Q: What surface does the binder cover?

A: A mostly helical face of an archaeal protein, the tetrapyrrole biosynthesis glutamyl-tRNA reductase dimerisation domain-containing protein from the TACK group. The face mixes hydrophobic and charged side chains and includes a short loop. All structures and outcomes here are computed predictions, untested by experiment.

Q: The target sequence is: MLIIQCISVQQTLLKEIEESRTWIDREKEETTYKRDLQKRIELINWVLENMKNPDIQPCPLIESKMNEIIDKINQTDSILKADKLHSELRILDWILYQVCINEK

The starting antibody Fv is: VH: EVKLVESGGGLVKPGGSLKLSCAASGFNIKYFAMSWVRQTPEKRLEWVVSISTDGKAKYLDSVKGRFTVSRDNARNILYLQMTSLRSEDTAMYFCARGFIGPNGFFYGMEVWGAGTSVTVSS VL: DVLMTQTPLSLPVSLGDQASISCRSSQTLEDDDGNSLLDWFLQKPGQSPKLLIYKASSLYSGVPDRFSGSGSGTDFTLKISRVEAEDLGVYYCFQSLQDPPTFGGGTKLEIK

Backbone model:
Amino acid sequence: MLIIQCISVQQTLLKEIEESRTWIDREKEETTYKRDLQKRIELINWVLENMKNPDIQPCPLIESKMNEIIDKINQTDSILKADKLHSELRILDWILYQVCINEK
Amino acid sequence: EVKLVESGGGLVKPGGSLKLSCAASGFNIKYFAMSWVRQTPEKRLEWVVSISTDGKAKYLDSVKGRFTVSRDNARNILYLQMTSLRSEDTAMYFCARGFIGPNGFFYGMEVWGAGTSVTVSS
Amino acid sequence: DVLMTQTPLSLPVSLGDQASISCRSSQTLEDDDGNSLLDWFLQKPGQSPKLLIYKASSLYSGVPDRFSGSGSGTDFTLKISRVEAEDLGVYYCFQSLQDPPTFGGGTKLEIK
């Protein structure tokens, strides 16, 4: 059961990376959409890399990062910077849901 | 699937009270700004209130002092306590997930519930 | 309060037509950094509003690229390059720069 759940989560995350790469390849210009897809790949890879270490608990790791982002949003004066941080927050919440939904 | 479901609407007399609930699933409300938006019988949309991740809220002036927004992060539920209801409060009430910028500006109401109906009539 | 004026109030089209919807605000929606805090929503019959475009021109995830937004300051436009049946409904613009946040009155996109 646990091994099957871990494989399913990893497959879901890897599928999201591949889909994001496909859309990045189609986007010829440096757009906000392309940048958000690149950030999605970056954050998913960050989670996958940490999940290789069995001593790291992925749910607290992701939650700590999300709280860090919320603190940055509360400290910035810039709507543009806040928008970028909110994009990261949406990505991390989606990852948290994939990795951690059944831990409650 | 990210989802919002409102409940608690109904028929109430002027001066009455109702408490609306918005149950969230597929995401954690504690990481997002949440809002209530209403749609009048004339189909006009009107922002009512937004609450930030730190619990600070901003209200439409006409509801200030009568409506109170709150959230229960553990149960993943957003509430709207309405008191001293008036006929002009008659509307479909939607909850929505979005973001608040640094000066309390709300944008990107990206997820909406189906709404719950409130009718204030004698 | 910022008045948001949408034109036309009703826009009859044939499927496949290009559609253009205007939103004008009584005050600038441009913040100090040059962002236009204007969103566009579609409400289909019997449904809640759905976000299409935020910050005037940013296409929300999953929204077809036949939708585009443009404009700045007080004048904004939503365009649909080729109208499909699922595009029918009422379109609302929304500003959140000035308190209170306000919606436009809506534009109904309907079949001729």

How are residues numbered?

A: Sequentially along each chain, without an antibody numbering scheme.

Q: What does heavy-chain G26E/F99R/E110Q with light-chain N35W do?

A: It ranks about level with the start, which stays. Heavy-chain Arg99 forms a salt bridge with target Asp83, while Gln110 gives up the one Glu110 makes with target Arg90. Light-chain Trp35 settles against target Leu80, and heavy-chain Glu26 remains peripheral. The gains and losses may cancel.

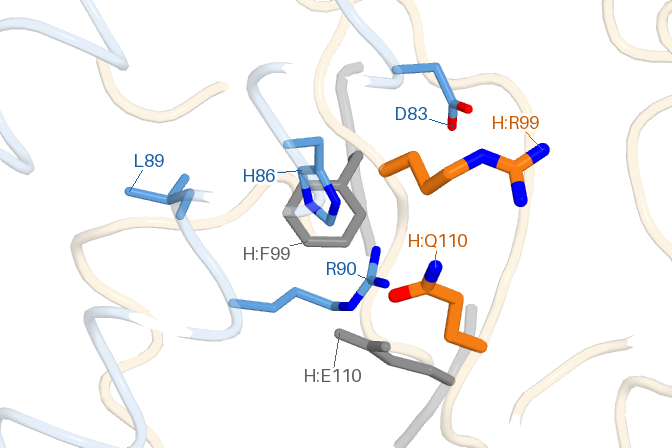
Heavy-chain F99R/E110Q near target Asp83, His86 and Arg90, with old side chains gray, new ones orange and target residues blue. Here and below, any dashes link polar atoms that lie close in one sampled model; the text follows the consensus of the predictions, so the two can differ.

Q: And heavy-chain G26V/P102Y/E110Q with light-chain D33R?

A: This candidate comes out far behind in the prediction, with no reliable placement on the target. In the start, heavy-chain Pro102 in CDR-H3 lies against target Asp77, Ser78 and Ile79. A bulky tyrosine might not fit there, though that is only an inference.

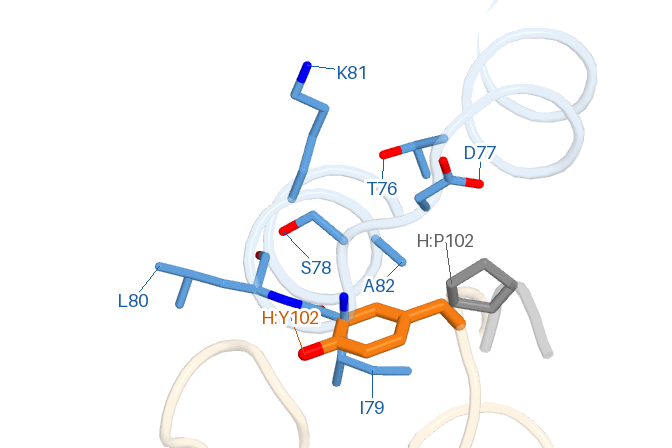
Heavy-chain P102Y, laid onto the earlier pose, beside target Asp77, Ser78 and Ile79.

Q: How does heavy-chain N28T/F32W/P102G/F105H fare?

A: The modelled interface improves, making this the best design so far. In CDR-H1, Thr28 keeps the hydrogen bond to target Asp93 and adds one through its backbone. Trp32, whose ring has a donor that phenylalanine lacks, also bonds to Asp93 while resting on target Leu89 and Arg90. Gly102 trades proline's packing for a backbone-to-backbone hydrogen bond with target Thr76, plausibly helped by its flexibility. His105, like Phe105, makes no lasting contact. The credit belongs to the set.

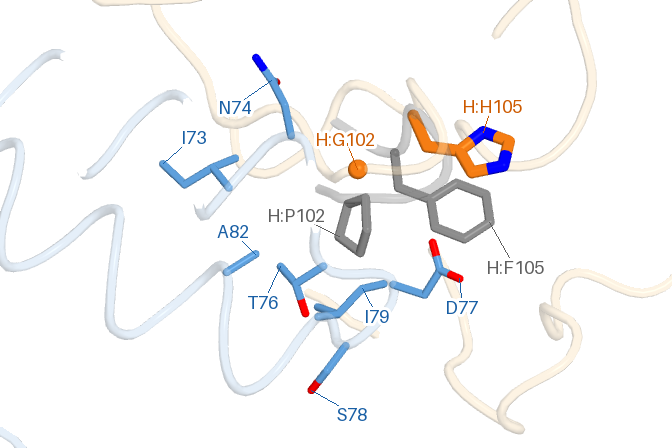
Heavy-chain P102G/F105H with target Ile73, Thr76, Asp77 and Ile79.

Q: What about heavy-chain Y31M/Y107I?

A: It is predicted to be very damaging, leaving the binding mode uncertain. In the best design so far, Tyr31 covers target Met66 and Ile70, while Tyr107 contacts target Ile79 and hydrogen-bonds to Asp83. Both replacements lack the ring and hydroxyl, and either loss could matter.

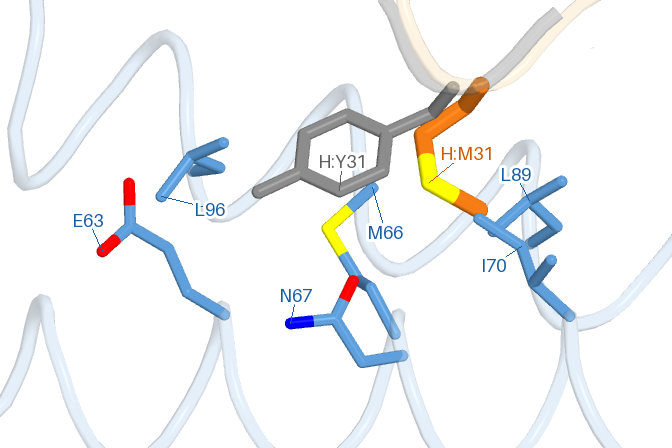
Heavy-chain Y31M, laid onto the earlier pose, near target Met66 and Ile70.

Q: And heavy-chain G101N with light-chain N35A?

A: It ranks better and becomes the best design so far. Heavy-chain Gly101 only grazes target Ile73, whereas Asn101 hydrogen-bonds to the backbone of target Asp77 and leans on Ile79. An amide suits a loop's exposed backbone. Light-chain Ala35 gives up contact with Ile79. Elsewhere, heavy-chain Thr53 gains a hydrogen bond to target Asn74, and Tyr107 bonds to the backbone of Asp83 instead of its side chain.

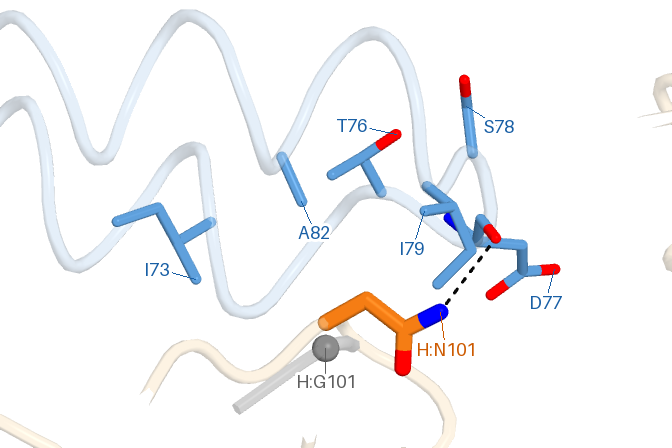
Heavy-chain G101N beside target Asp77, Ser78 and Ile79.

Q: What follows from heavy-chain Y107K with light-chain L37T?

A: The modelled interface deteriorates sharply. Both original residues touch target Ile79, and Tyr107 also bonds to the target backbone, but neither replacement holds a contact. Heavy-chain Thr53 and Asn101 lose their hydrogen bonds too. A charged lysine and a short threonine probably make poor cover for isoleucine.

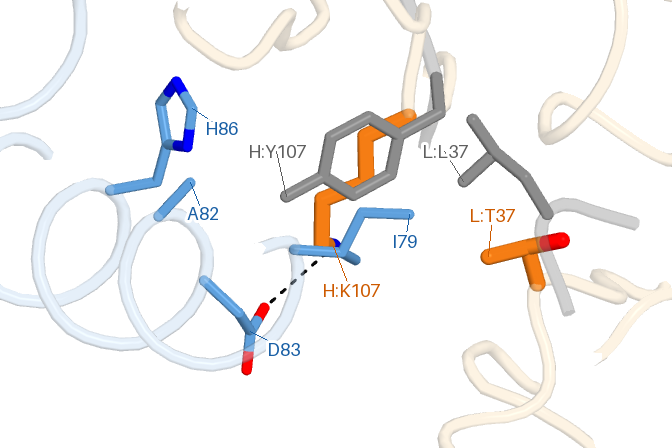
Heavy-chain Y107K and light-chain L37T around target Ile79 and Asp83.

Q: What about heavy-chain Y107I with light-chain L37Y?

A: This pair ranks worse than the best design so far. Both new residues touch target Ile79, and Ile107 reaches Ala82, but it cannot reproduce the tyrosine's hydrogen bonds. Heavy-chain Ile100 also loses its backbone bond to target His86. Hydrophobic contact alone seems insufficient here.

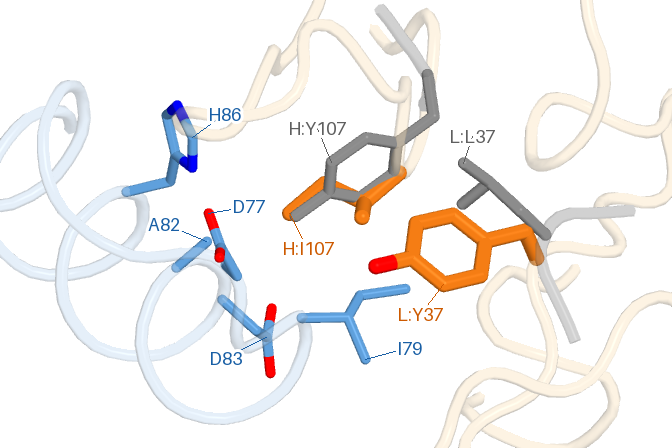
Heavy-chain Y107I and light-chain L37Y near target Ile79, Ala82 and Asp83.

Q: And heavy-chain Y31R/N103G with light-chain D31W/A35R?

A: It comes out behind in the prediction. Heavy-chain Arg31 keeps target Met66 and Ile70 and adds a salt bridge to Glu63. Heavy-chain Gly103 and light-chain Trp31 hydrogen-bond to target Asp77, while light-chain Arg35 stays marginal. Light-chain Asp33 loses a bond to target Ser78, but the contacts do not clearly explain the decline.

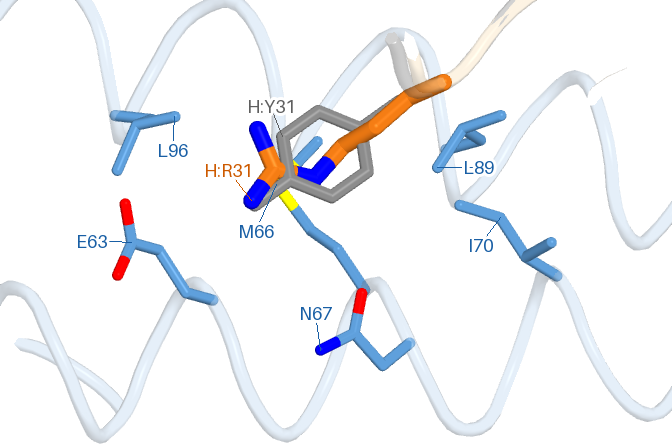
Heavy-chain Y31R near target Glu63, Met66 and Ile70.

Q: How about heavy-chain Y31R/R97Y/Y107F with light-chain Y54T?

A: These edits are expected to hurt badly, and no dependable pose emerges. They remove heavy-chain Arg97's positive charge from beside target Arg90, which might seem useful. However, they also remove the heavy-chain Tyr31 ring, the Tyr107 hydroxyl and the light-chain framework tyrosine that rests on target Asp83. The effects cannot be separated.

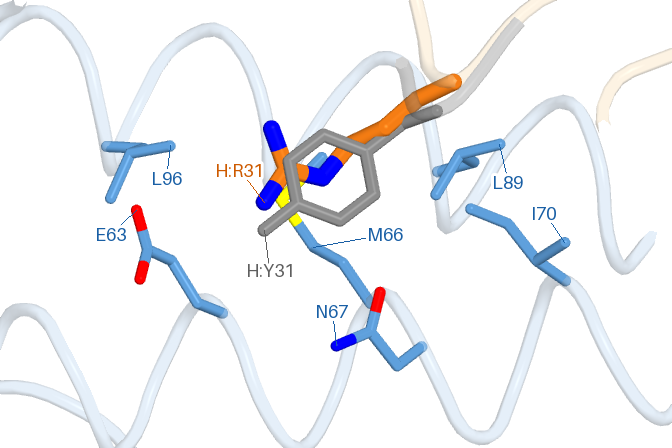
Heavy-chain Y31R with target Glu63, Met66, Ile70 and Leu89.

Q: What does heavy-chain Y31M/F99V/Y107I with light-chain A56G do?

A: It ranks far worse. Heavy-chain Met31 still meets target Met66 and Ile70, Val99 touches Ile73 and His86, and Ile107 lies along Ile79, Ala82 and Asp83. Light-chain position 56 stays out of contact. Tyr107's bonds to the target backbone disappear, as do heavy-chain Thr28's bonds to Asp93, suggesting that the extra packing cannot replace them.

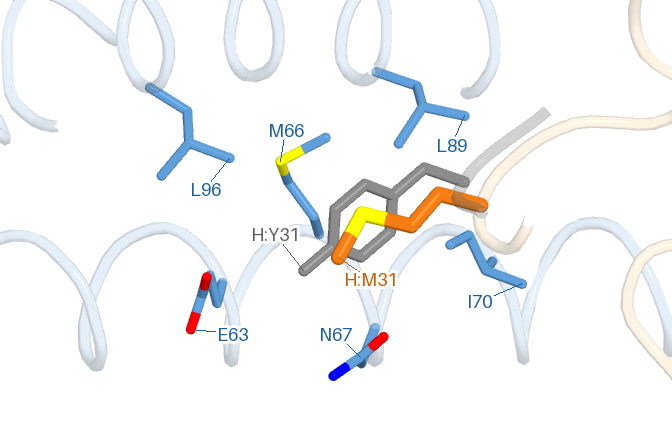
Heavy-chain Y31M near target Met66, Ile70 and Leu89.

Q: And heavy-chain N103K with light-chain A35E?

A: The pair is predicted to be advantageous and becomes the best design so far. Lys103 lies against target Asp77, as Asn103 does. Opposite charges may help, although no salt bridge appears. Glu35 reaches target Leu80, which alanine only brushes, and heavy-chain Tyr31 extends to target Leu89. Either edit could be responsible.

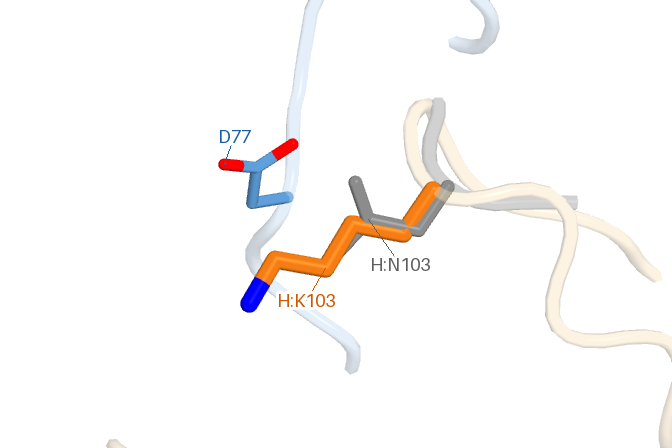
Heavy-chain N103K beside target Asp77.

Q: What happens with heavy-chain T28R/W32L/R97W and light-chain D31M?

A: The prediction puts it far behind, without a trustworthy pose. The edits replace both Thr28 and Trp32, which hydrogen-bond to target Asp93. Leucine has no side-chain donor and offers less surface to target His86, Leu89 and Arg90. Disrupting that cluster is a plausible cause.

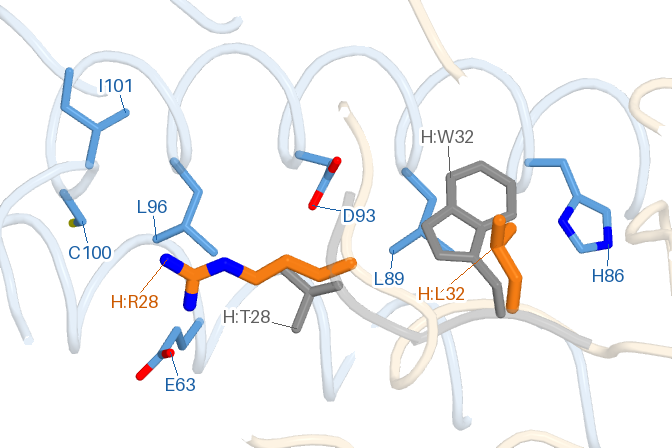
Heavy-chain T28R/W32L near target His86, Leu89 and Asp93.

Q: And heavy-chain F99V/G108A?

A: It is predicted to be tolerated, ranking about the same, so it is not carried forward. Val99 contacts target His86 as Phe99 does, suggesting that a ring is dispensable there. Position 108 stays off the target. Heavy-chain Ile100 loses its bond to His86 and Asn101 its contact with target Ile79, at no evident net cost.

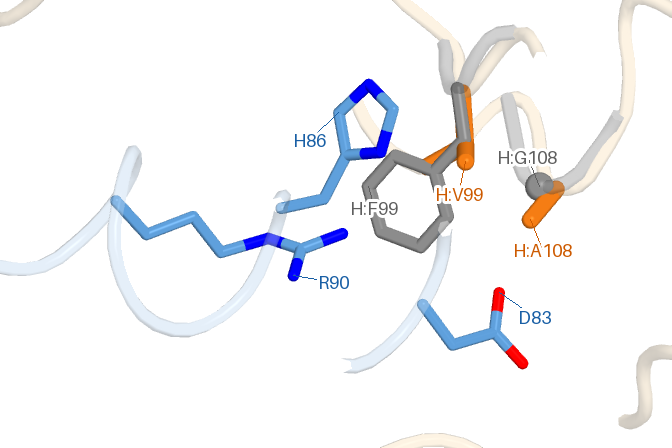
Heavy-chain F99V/G108A near target Asp83, His86 and Arg90.

Q: How does heavy-chain Y31H/D54H/E110R with light-chain L37K fare?

A: The modelled interface deteriorates severely, and the binder's placement is unresolved. Arg110 puts a like charge where Glu110 pairs with target Arg90. Lys37 brings a charge to the hydrophobic contact with target Ile79, and His31 offers a smaller, more polar ring to Met66, Ile70 and Leu89. Any of these could contribute.

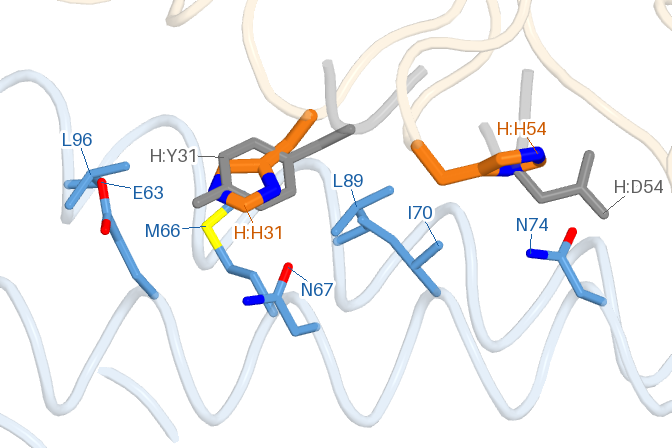
Heavy-chain Y31H/D54H near target Met66, Ile70 and Asn74.

Q: What about heavy-chain Y31F with light-chain L37Y?

A: It ranks worse than the best design so far. Phe31 keeps the tyrosine's contacts and adds target Glu63, while Tyr37 still touches target Ile79. Heavy-chain Asn101 slips off Ile79, perhaps crowded by the larger residue, but that loss is tolerated in the F99V/G108A candidate, so the cause is unclear.

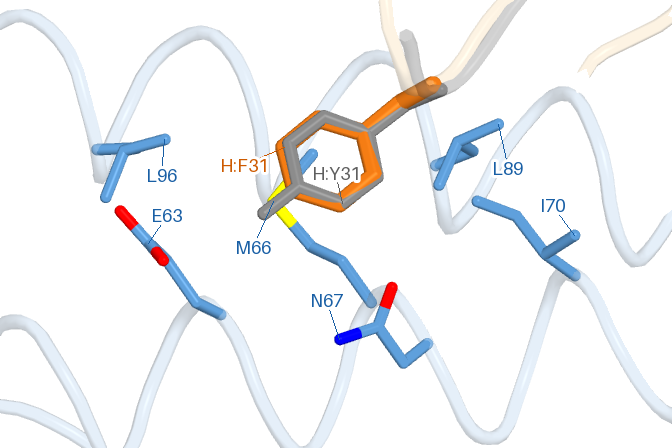
Heavy-chain Y31F with target Glu63, Met66, Ile70 and Leu89.

Q: Which design is best overall?

A: The one carrying heavy-chain N28T/F32W/G101N/P102G/N103K/F105H and light-chain N35E. It ranks far better than the start, with a confidently predicted interface.

Its sequence is: VH: EVKLVESGGGLVKPGGSLKLSCAASGFTIKYWAMSWVRQTPEKRLEWVVSISTDGKAKYLDSVKGRFTVSRDNARNILYLQMTSLRSEDTAMYFCARGFINGKGHFYGMEVWGAGTSVTVSS VL: DVLMTQTPLSLPVSLGDQASISCRSSQTLEDDDGESLLDWFLQKPGQSPKLLIYKASSLYSGVPDRFSGSGSGTDFTLKISRVEAEDLGVYYCFQSLQDPPTFGGGTKLEIK

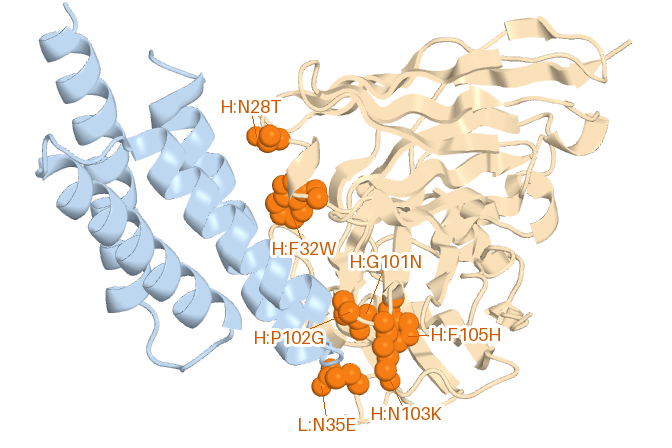
The whole final complex, with the target pale blue, the binder pale orange and side chains that differ from the start as orange spheres.

Q: What does this target want from a binder?

A: The predictions favor hydrogen-bond donors at target Asp93, supplied by heavy-chain Thr28 and Trp32, and broad aromatic cover from Trp32 and Tyr31 across target Met66, Ile70, His86 and Leu89. At the loop around target Asp77, they favor an amide at heavy-chain 101, glycine at 102 and possibly lysine at 103. Target Ile79 suits heavy-chain Tyr107 and light-chain Leu37, with light-chain Glu35 reaching neighboring Leu80. Heavy-chain Glu110 and light-chain Lys55 supply opposite charges to target Arg90 and Asp83, while heavy-chain 99 appears permissive.

The predictions argue against replacing heavy-chain Tyr31, Tyr107 or light-chain Leu37, since every candidate that does so ranks worse. They also discourage disturbing the donors to Asp93, putting bulk at heavy-chain 102 or reversing the charge at 110. Because every edit comes with others, these preferences remain inferences.